# Reading a minibinder's interface with a PilZ domain

An arginine sits in a loop of our target, a PilZ domain-containing protein from Vibrionales, offering a positive charge, hydrogen-bond donors and a long stem to lean against. Beside it run strands with both polar and hydrophobic side chains. Here we compare variants of a 92-residue helical minibinder that spans this site. Every structure and binding outcome below comes from computation, not experiment.

Target sequence: MNDVEQKRKFYRLKYPRRGRPSVRFSQELFHVSEVSEGGIRVIMNNFSNLYKGLSMKGVLSLHNDCEVSIEGAVLRFDDQEVIVQLKKGPSFKNMVEEQRHIRKNYPRHFERLRVQAA

Starting binder sequence: SKEERELSDRRIRTAARFLLDILESDEGGKFTKADMRQILRGLDFLKAQKATSPEIARLINRAYRARYAPDMKERIIKALRELLEVIKRENQ

Predicted structure:
């Protein structure tokens, strides 16, 4: 099944609790648990003013002093996370550098993900 | 106005929770340079907010001033937890 998942348009990087990037929307600062070129998962405690399709614009602060202007819309809610589908987001190069950063600073992270998925 | 106060308190509360999530993480080891950058960014953001009371302002400044202390983790956590409690009480 994982081989079939290359039908995904973009690689999705799931971050460890430490090492999460941040996003700023309307002067509020949030952690981001997962990033791809086409979407982000934003950790929010309160969704009261959000709804599917709401336009979202902000700044995603990645590692390596990289800030990316993002534009998209709320796709769905999942537990304490808001999934935002991006029409403007990080580049492929941004994603490669982010994965490298996580491998360097949290070397056992991807092993932990495999164990949790089992 | 009441609406402006509530918005400011929400921004402060959200930033405090952002910081506590990093500071209280049990990932082991020292904070990386990237972790420290996120902590310092969060503190700068918090410091830039308009505090809705003198007590909130004092706690924000206490957290901010602790950023270079040898025991910064413990000091900032304590200040931020107290900050969240003050905001909760003042919104009652």
């Amino acid at each position: 099944m994982n081989d079939v998942e290359q039908k995904r348009k973009f690689y999705r990087l799931k971050y460890p609790r430490r090492g999460r990037p941040s996003v700023r929307f309307s002067q509020e600062l949030f952690h981001v648990s997962e990033v791809s070129e086409g979407g982000i998962r934003v950790i929010m405690n309160n969704f009261s003013n959000l709804y599917k399709g709401l336009s979202m614009k902000g700044v995603l602060s990645l590692h390596n002093d990289c800030e990316v202007s993002i534009e998209g819309a709320v796709l769905r809610f999942d537990d304490q996370e808001v999934i935002v589908q991006l029409k403007k987001g990080p580049s492929f190069k941004n994603m490669v550098e982010e994965q490298r950063h996580i491998r360097k600073n949290y070397p056992r992270h991807f092993e932990r993900l495999r164990v949790q998925a089992a | 106005s009441k609406e402006e106060r509530e918005l400011s308190d929400r921004r402060i509360r959200t930033a405090a929770r952002f910081l506590l999530d990093i500071l209280e993480s049990d990932e082991g080891g020292k904070f990386t340079k990237a972790d420290m950058r996120q902590i310092l960014r969060g503190l700068d953001f918090l410091k830039a907010q308009k505090a809705t009371s003198p007590e909130i302002a004092r706690l924000i400044n206490r957290a901010y001033r602790a950023r270079y202390a040898p025991d910064m983790k413990e000091r900032i956590i304590k200040a931020l937890r107290e900050l969240l409690e003050v905001i909760k009480r003042e919104n009652q």

Each mutant is made from, and compared with, the best design so far, called the parent. Residues belong to the binder unless marked as the target's.

## Serine 25 to glutamine

Ser25, in a loop, rests against target Arg17 and hydrogen-bonds to that loop arginine, target Arg18. Would glutamine strengthen the grip?

Prediction: No, it weakens the grip sharply.

The mutant has no reliable bound arrangement to inspect. Perhaps the longer side chain cannot fit where serine does. Ser25 stays.

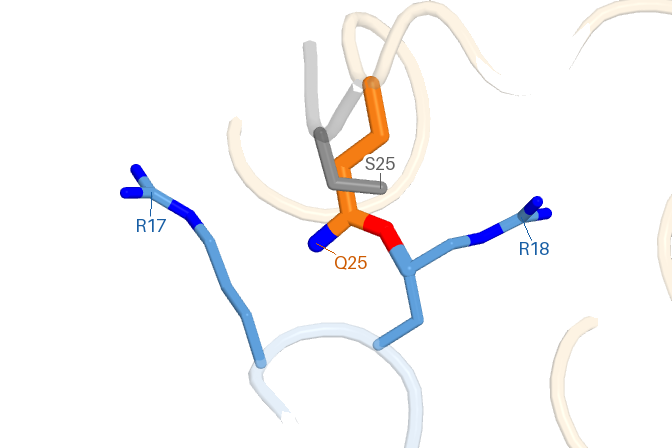
Serine 25 to glutamine, with the old side chain gray, the new one orange, and target Arg17 and Arg18 blue. Each close-up shows one of several predicted models, with close polar atoms joined by dashes; the discussion ignores those that don't recur across predictions.

## Glutamine 38 to glutamate

Gln38, on helix 2, hydrogen-bonds to the backbone of target Arg20. Is glutamate affinity-enhancing, affinity-reducing or neutral?

Prediction: Neutral.

Glu38 loses that bond and only grazes target Ser22, while Phe45 gains contact with target Arg24. The bond may be worth little, or the new packing may offset it. The parent stands.

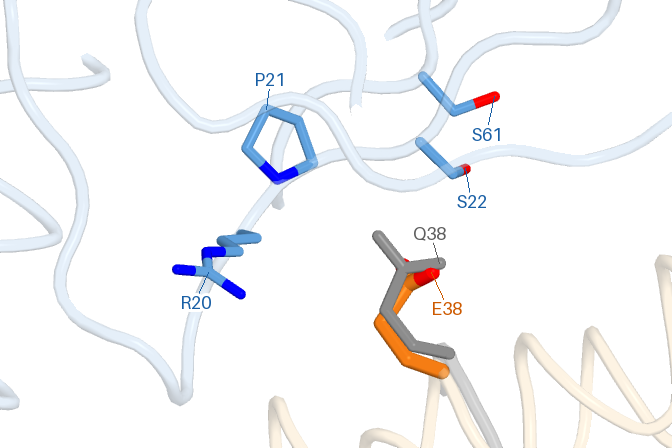
Glutamine 38 to glutamate, near target Arg20, Pro21, Ser22 and Ser61.

## Phenylalanine 31 to arginine

The loop residue Phe31 lies against target Arg18. Is arginine worth a try here?

Prediction: Probably not; binding is expected to fall steeply.

No dependable complex emerges. Aromatic rings pair well with arginine, so a likely cause is trading that pairing for repulsion between positive charges. Phe31 remains.

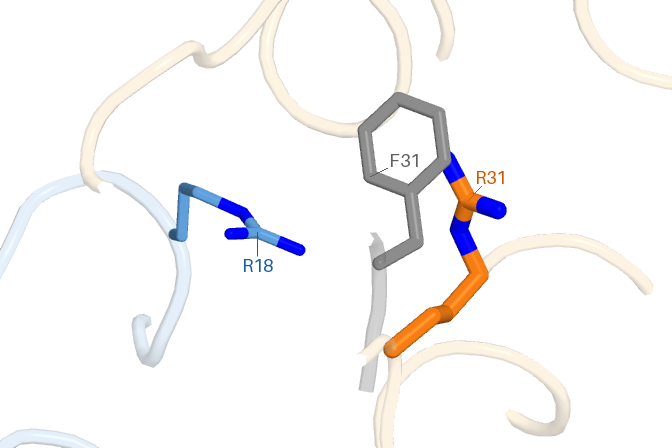
Phenylalanine 31 to arginine, beside target Arg18.

## Phenylalanine 45 to asparagine

Phe45, on helix 2, leans on target Gln27 and Leu29. Would asparagine be worth keeping?

Prediction: Yes, modelled binding improves greatly.

Asn45 still touches target Leu29 and hydrogen-bonds to the backbone of target Gln27, as Gln49 now does too. Arg11 gains contact with target Glu28, and Arg41 with target Leu29. Hydrogen bonds from Lys30 to target Arg18 and from Asp35 to target Tyr106 disappear. A small amide plausibly suits this exposed stretch of backbone better than a bulky ring. This mutant becomes the parent.

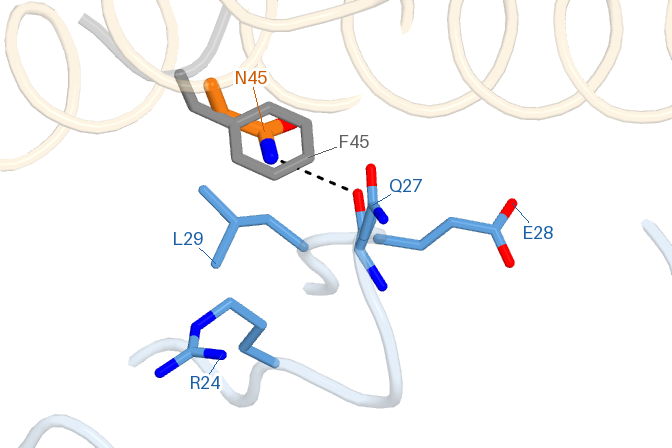
Phenylalanine 45 to asparagine, with target Arg24, Gln27, Glu28 and Leu29.

## Arginine 11 to valine and phenylalanine 31 to proline

Arg11, on helix 1, hydrogen-bonds to target Ser26 and lies along target Gln27 and Glu28. Phe31 meets target Arg18. Do valine and proline, respectively, weaken or strengthen binding?

Prediction: They weaken it severely.

Val11 keeps the packing without the hydrogen bond, Pro31 scarcely reaches target Arg18, and Gln49 loses its bond to target Gln27. Losing the ring would fit the earlier result at position 31, but neither change is tested alone. Both are dropped.

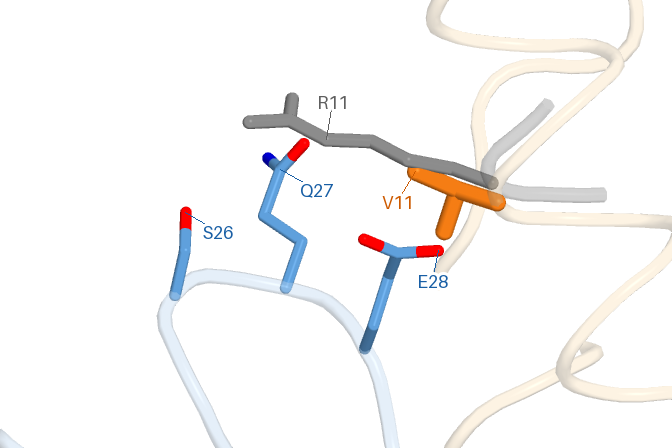
Arginine 11 to valine, with target Ser26, Gln27 and Glu28.

## Arginine 41 to asparagine

Arg41, on helix 2, touches target Leu29 and forms a salt bridge with target Glu67. Would asparagine tighten the binder's hold?

Prediction: No, binding stays roughly where it was.

Asn41 only brushes target Arg24 and Leu29. The bridge may add little, as is common when water competes for the charges. The parent keeps Arg41.

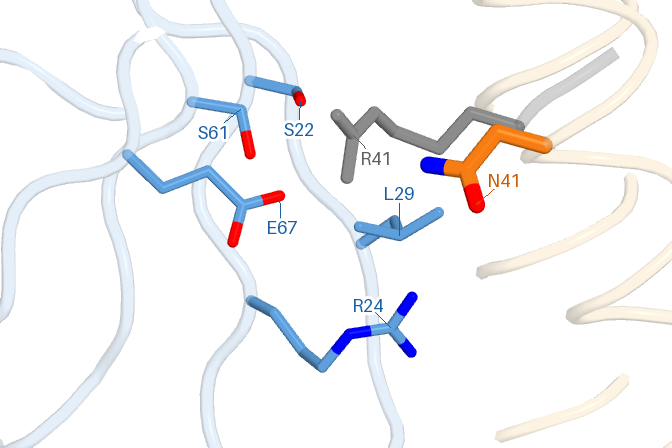
Arginine 41 to asparagine, with target residues including Arg24, Leu29 and Glu67.

## Aspartate 21 to threonine

Asp21, on helix 1, forms salt bridges with target Arg17 and Arg20 and contacts target His31. Does threonine enhance affinity, reduce it or leave it alone?

Prediction: Computed affinity is about the same.

Thr21 retains just the contact with target His31, suggesting that these bridges are dispensable too. The change is not carried forward.

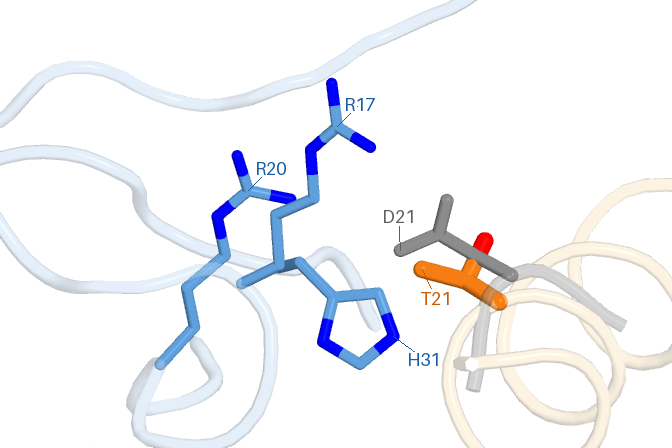
Aspartate 21 to threonine, with target Arg17, Arg20 and His31.

## Aspartate 35 to glutamate

Asp35, on helix 2, makes a salt bridge with target Arg18. Is lengthening it to glutamate worth it?

Prediction: Probably, yes. A gain in binding is expected.

Glu35 keeps the bridge, lies against target Arg18 and hydrogen-bonds to target Tyr106. Lys30 regains its backbone hydrogen bond with target Arg18, while Ser25 loses a bond there. The extra methylene probably lets the acid reach both partners. This is the new parent.

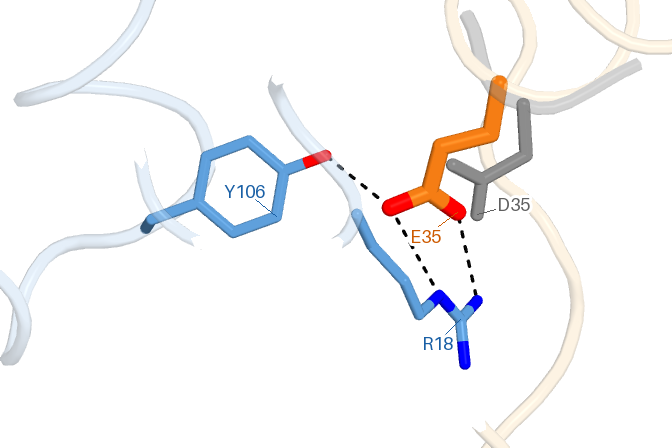
Aspartate 35 to glutamate, with target Arg18 and Tyr106.

## Arginine 11 to tryptophan and arginine 17 to glutamate

On helix 1, Arg11 rests on target Gln27 and Glu28, and the binder's Arg17 skims target Asn45. Would tryptophan and glutamate be worth adopting in their places?

Prediction: No, binding declines.

Trp11 keeps the same partners, and Glu17 hydrogen-bonds to target Asn45. The binder's own Asn45 switches its hydrogen bond from the backbone of target Gln27 to target Arg24. These contacts do not clearly explain the decline or single out either change. Neither is kept.

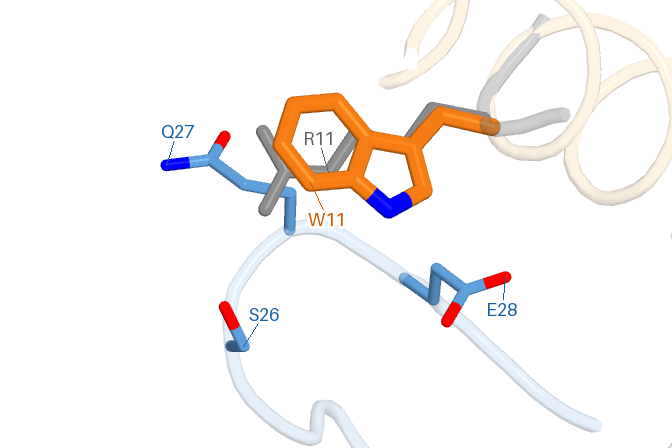
Arginine 11 to tryptophan, with target Ser26, Gln27 and Glu28.

## Isoleucine 56 to glutamine

Ile56, on helix 3, has no lasting contact with the target. Does glutamine weaken or strengthen binding?

Prediction: Neither; it holds steady.

Gln56 also stays off the interface, which probably explains the result, although Arg37 picks up contacts with target His63 and Asp65. Ile56 stays.

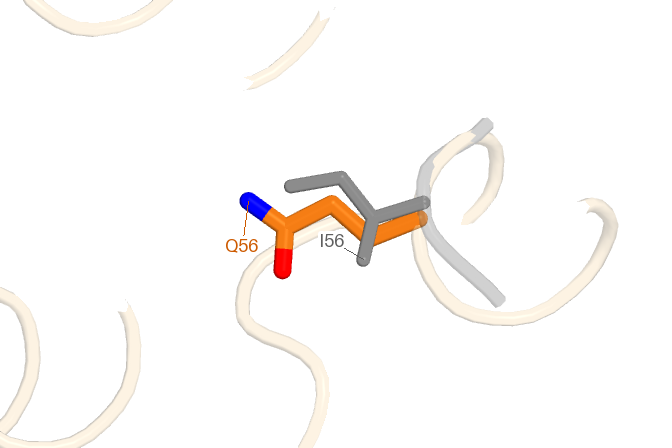
Isoleucine 56 to glutamine, with no target residue near enough to draw.

## Lysine 30 to methionine and glutamate 35 to tryptophan

Lys30, in the loop, has a backbone hydrogen bond with target Arg18, while Glu35 links target Arg18 and Tyr106. Would methionine and tryptophan strengthen the grip?

Prediction: No, the grip becomes much weaker.

Met30 preserves the backbone bond. Trp35 touches target Arg18 but loses the salt bridge and the bond to target Tyr106, and Phe31 no longer rests on that arginine. Replacing the acid with bulk is the likelier cause, though the changes are not separated. The parent stands.

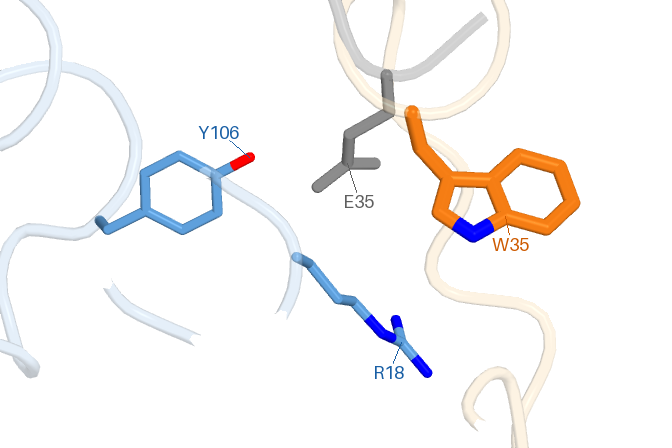
Glutamate 35 to tryptophan, with target Arg18 and Tyr106.

## Lysine 30 to proline and glutamine 38 to isoleucine

Lys30 has its backbone bond with target Arg18, and Gln38 hydrogen-bonds to target Ser22 and the backbone of target Arg20. Is the proline and isoleucine pair affinity-enhancing, affinity-reducing or neutral?

Prediction: Affinity-enhancing.

Pro30 only grazes target Arg18, but Gly29 takes up a backbone bond with it. Ile38 lightly touches target Arg18, Arg20, His31 and His63, and Arg41 now hydrogen-bonds to target Ser22. Proline may stiffen the loop, or isoleucine may spare the cost of burying an amide; neither can take sole credit. Both enter the parent.

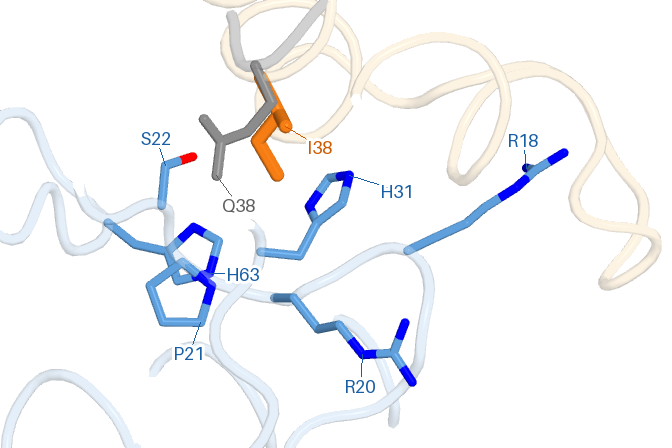
Glutamine 38 to isoleucine, with target residues including Arg18, Arg20, His31 and His63.

## Glycine 29 to tryptophan

Gly29 now shares a backbone hydrogen bond with target Arg18. Is tryptophan worth putting into this loop?

Prediction: Not for binding; little difference is expected.

Trp29 hardly meets target Arg18, and the backbone bonds from positions 28 and 29 both vanish. Those particular bonds seem to matter little. Gly29 remains.

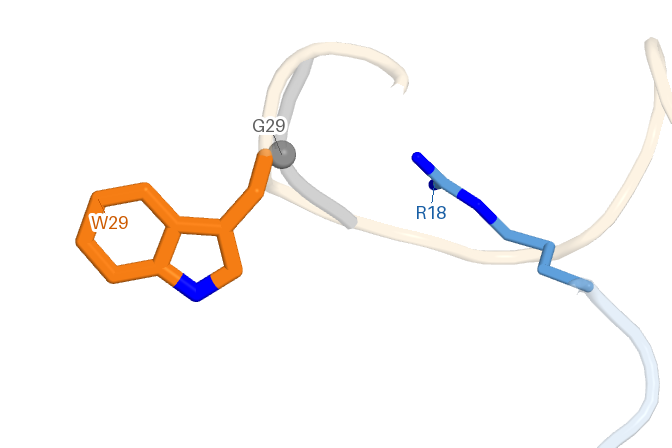
Glycine 29 to tryptophan, beside target Arg18.

## Arginine 17 to lysine

The binder's Arg17 makes only glancing contact with target Asn45. Would lysine be worth keeping?

Prediction: Not especially; binding barely changes.

Lys17 settles against target Asn45. Keeping the same charge at the rim of the interface probably alters little. The parent is unchanged.

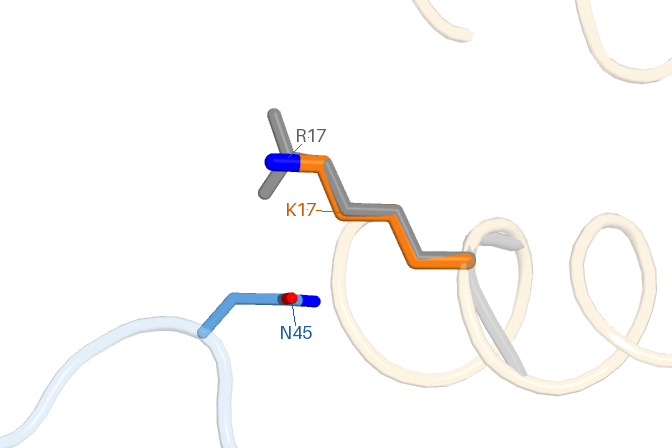
Arginine 17 to lysine, beside target Asn45.

## Glutamate 27 to glutamine and glutamate 35 to leucine

Glu27, in the loop, brushes target Arg17 and Arg18, while Glu35 holds target Arg18 and Tyr106. Do glutamine and leucine weaken or strengthen binding?

Prediction: They weaken it drastically.

The mutant cannot be placed on the target with confidence. Removing negative charge beside the target's arginines is a plausible cause, but each change's share is unknown. Both glutamates stay.

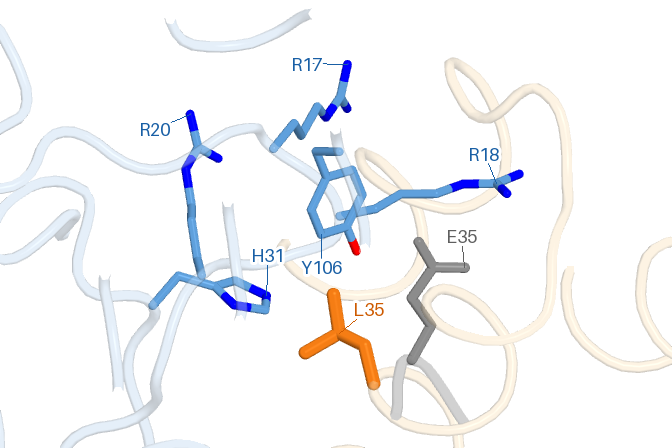
Glutamate 35 to leucine, overlaid on the parent's pose, with target Arg17, Arg18, Arg20, His31 and Tyr106.

## Arginine 11 to asparagine

Arg11 lies along target Gln27 and Glu28. Would asparagine give a firmer grip?

Prediction: No, binding stays about level.

Asn11 barely reaches either residue, so this packing appears optional. That hints that the earlier losses involving position 11 come from the accompanying changes or the particular replacements. The parent keeps Arg11.

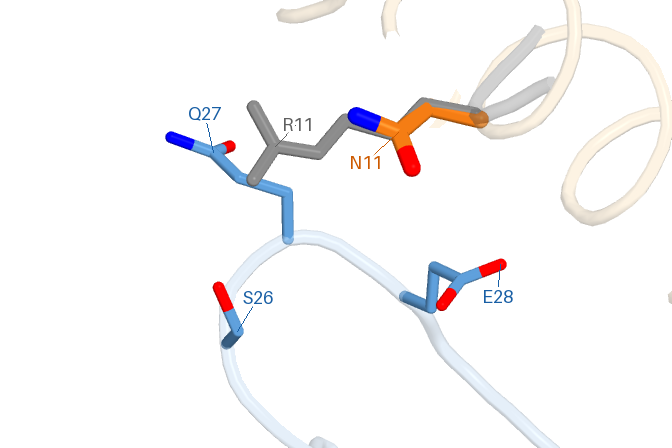
Arginine 11 to asparagine, with target Ser26, Gln27 and Glu28.

## Aspartate 21 to glycine

Asp21 pairs with target Arg17 and Arg20, touches target His31 and has a backbone hydrogen bond with target Arg17. Does glycine raise affinity, lower it or count as neutral?

Prediction: Neutral.

Only the backbone bond survives, and Arg41 loses contact with target Ser61. As with threonine, the aspartate side chain appears to contribute little overall. Glycine is not adopted.

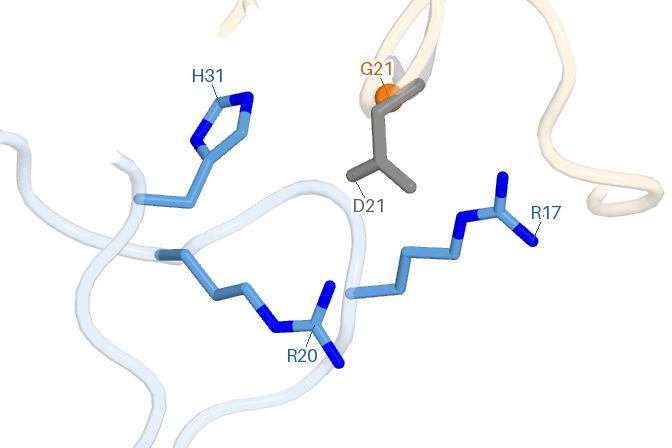
Aspartate 21 to glycine, with target Arg17, Arg20 and His31.

## Alanine 34 to histidine

Ala34, on helix 2, just reaches target His101. Is a larger histidine worth it?

Prediction: Not for binding; no real change is expected.

His34 nestles against target His63 and His101. The added contact may merely repay the cost of stripping water from polar rings. Ala34 stays.

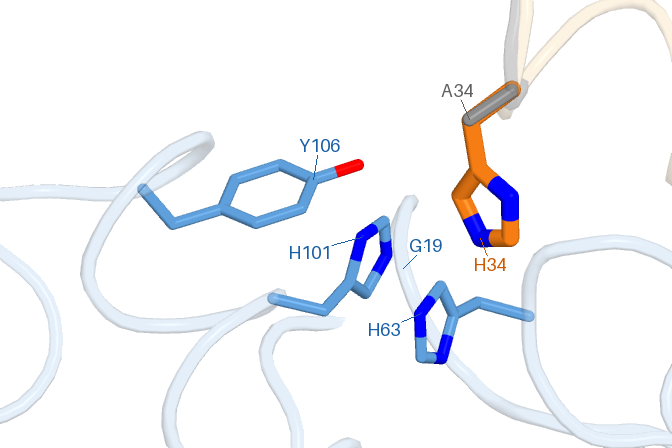
Alanine 34 to histidine, with target Gly19, His63, His101 and Tyr106.

## What this target wants from a binder

The best design combines phenylalanine 45 to asparagine, aspartate 35 to glutamate, lysine 30 to proline and glutamine 38 to isoleucine. Its interface is confidently modelled, and its predicted binding is far better than the starting design's.

Final binder sequence: SKEERELSDRRIRTAARFLLDILESDEGGPFTKAEMRIILRGLDNLKAQKATSPEIARLINRAYRARYAPDMKERIIKALRELLEVIKRENQ

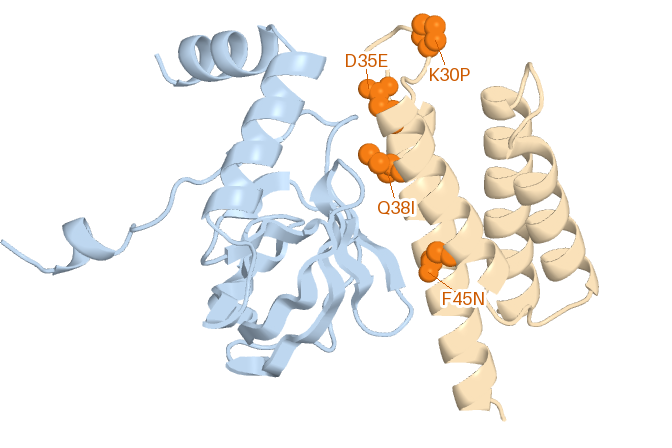
The whole final complex, with the target pale blue, the binder pale orange and side chains that differ from the start as orange spheres.

The predictions favor a close fit around target Arg18: a small serine at binder position 25, an aromatic ring at 31, and a glutamate at 35 long enough to reach target Tyr106 as well. Glutamine at 25 and arginine at 31 are changes to avoid. Hydrophobic replacements at 35 and proline at 31 also look risky, as does tryptophan at 11 with glutamate at 17, though all of these appear only in double mutants.

Along the target's strands, the predictions favor asparagine over phenylalanine at 45, where it finally touches target Leu29 and hydrogen-bonds to target Arg24. Pro30 and Ile38 are favored as a pair. On helix 1, Phe18 covers target Ser22, Leu29, Phe30 and His31, while Arg10 and Thr14 engage target Glu28, but no mutant tests their importance.

Single changes at 11, 17, 21, 29, 34, 41 and 56 leave predicted binding about the same, even when salt bridges vanish. A contact in a model does not by itself show that the binder depends on it.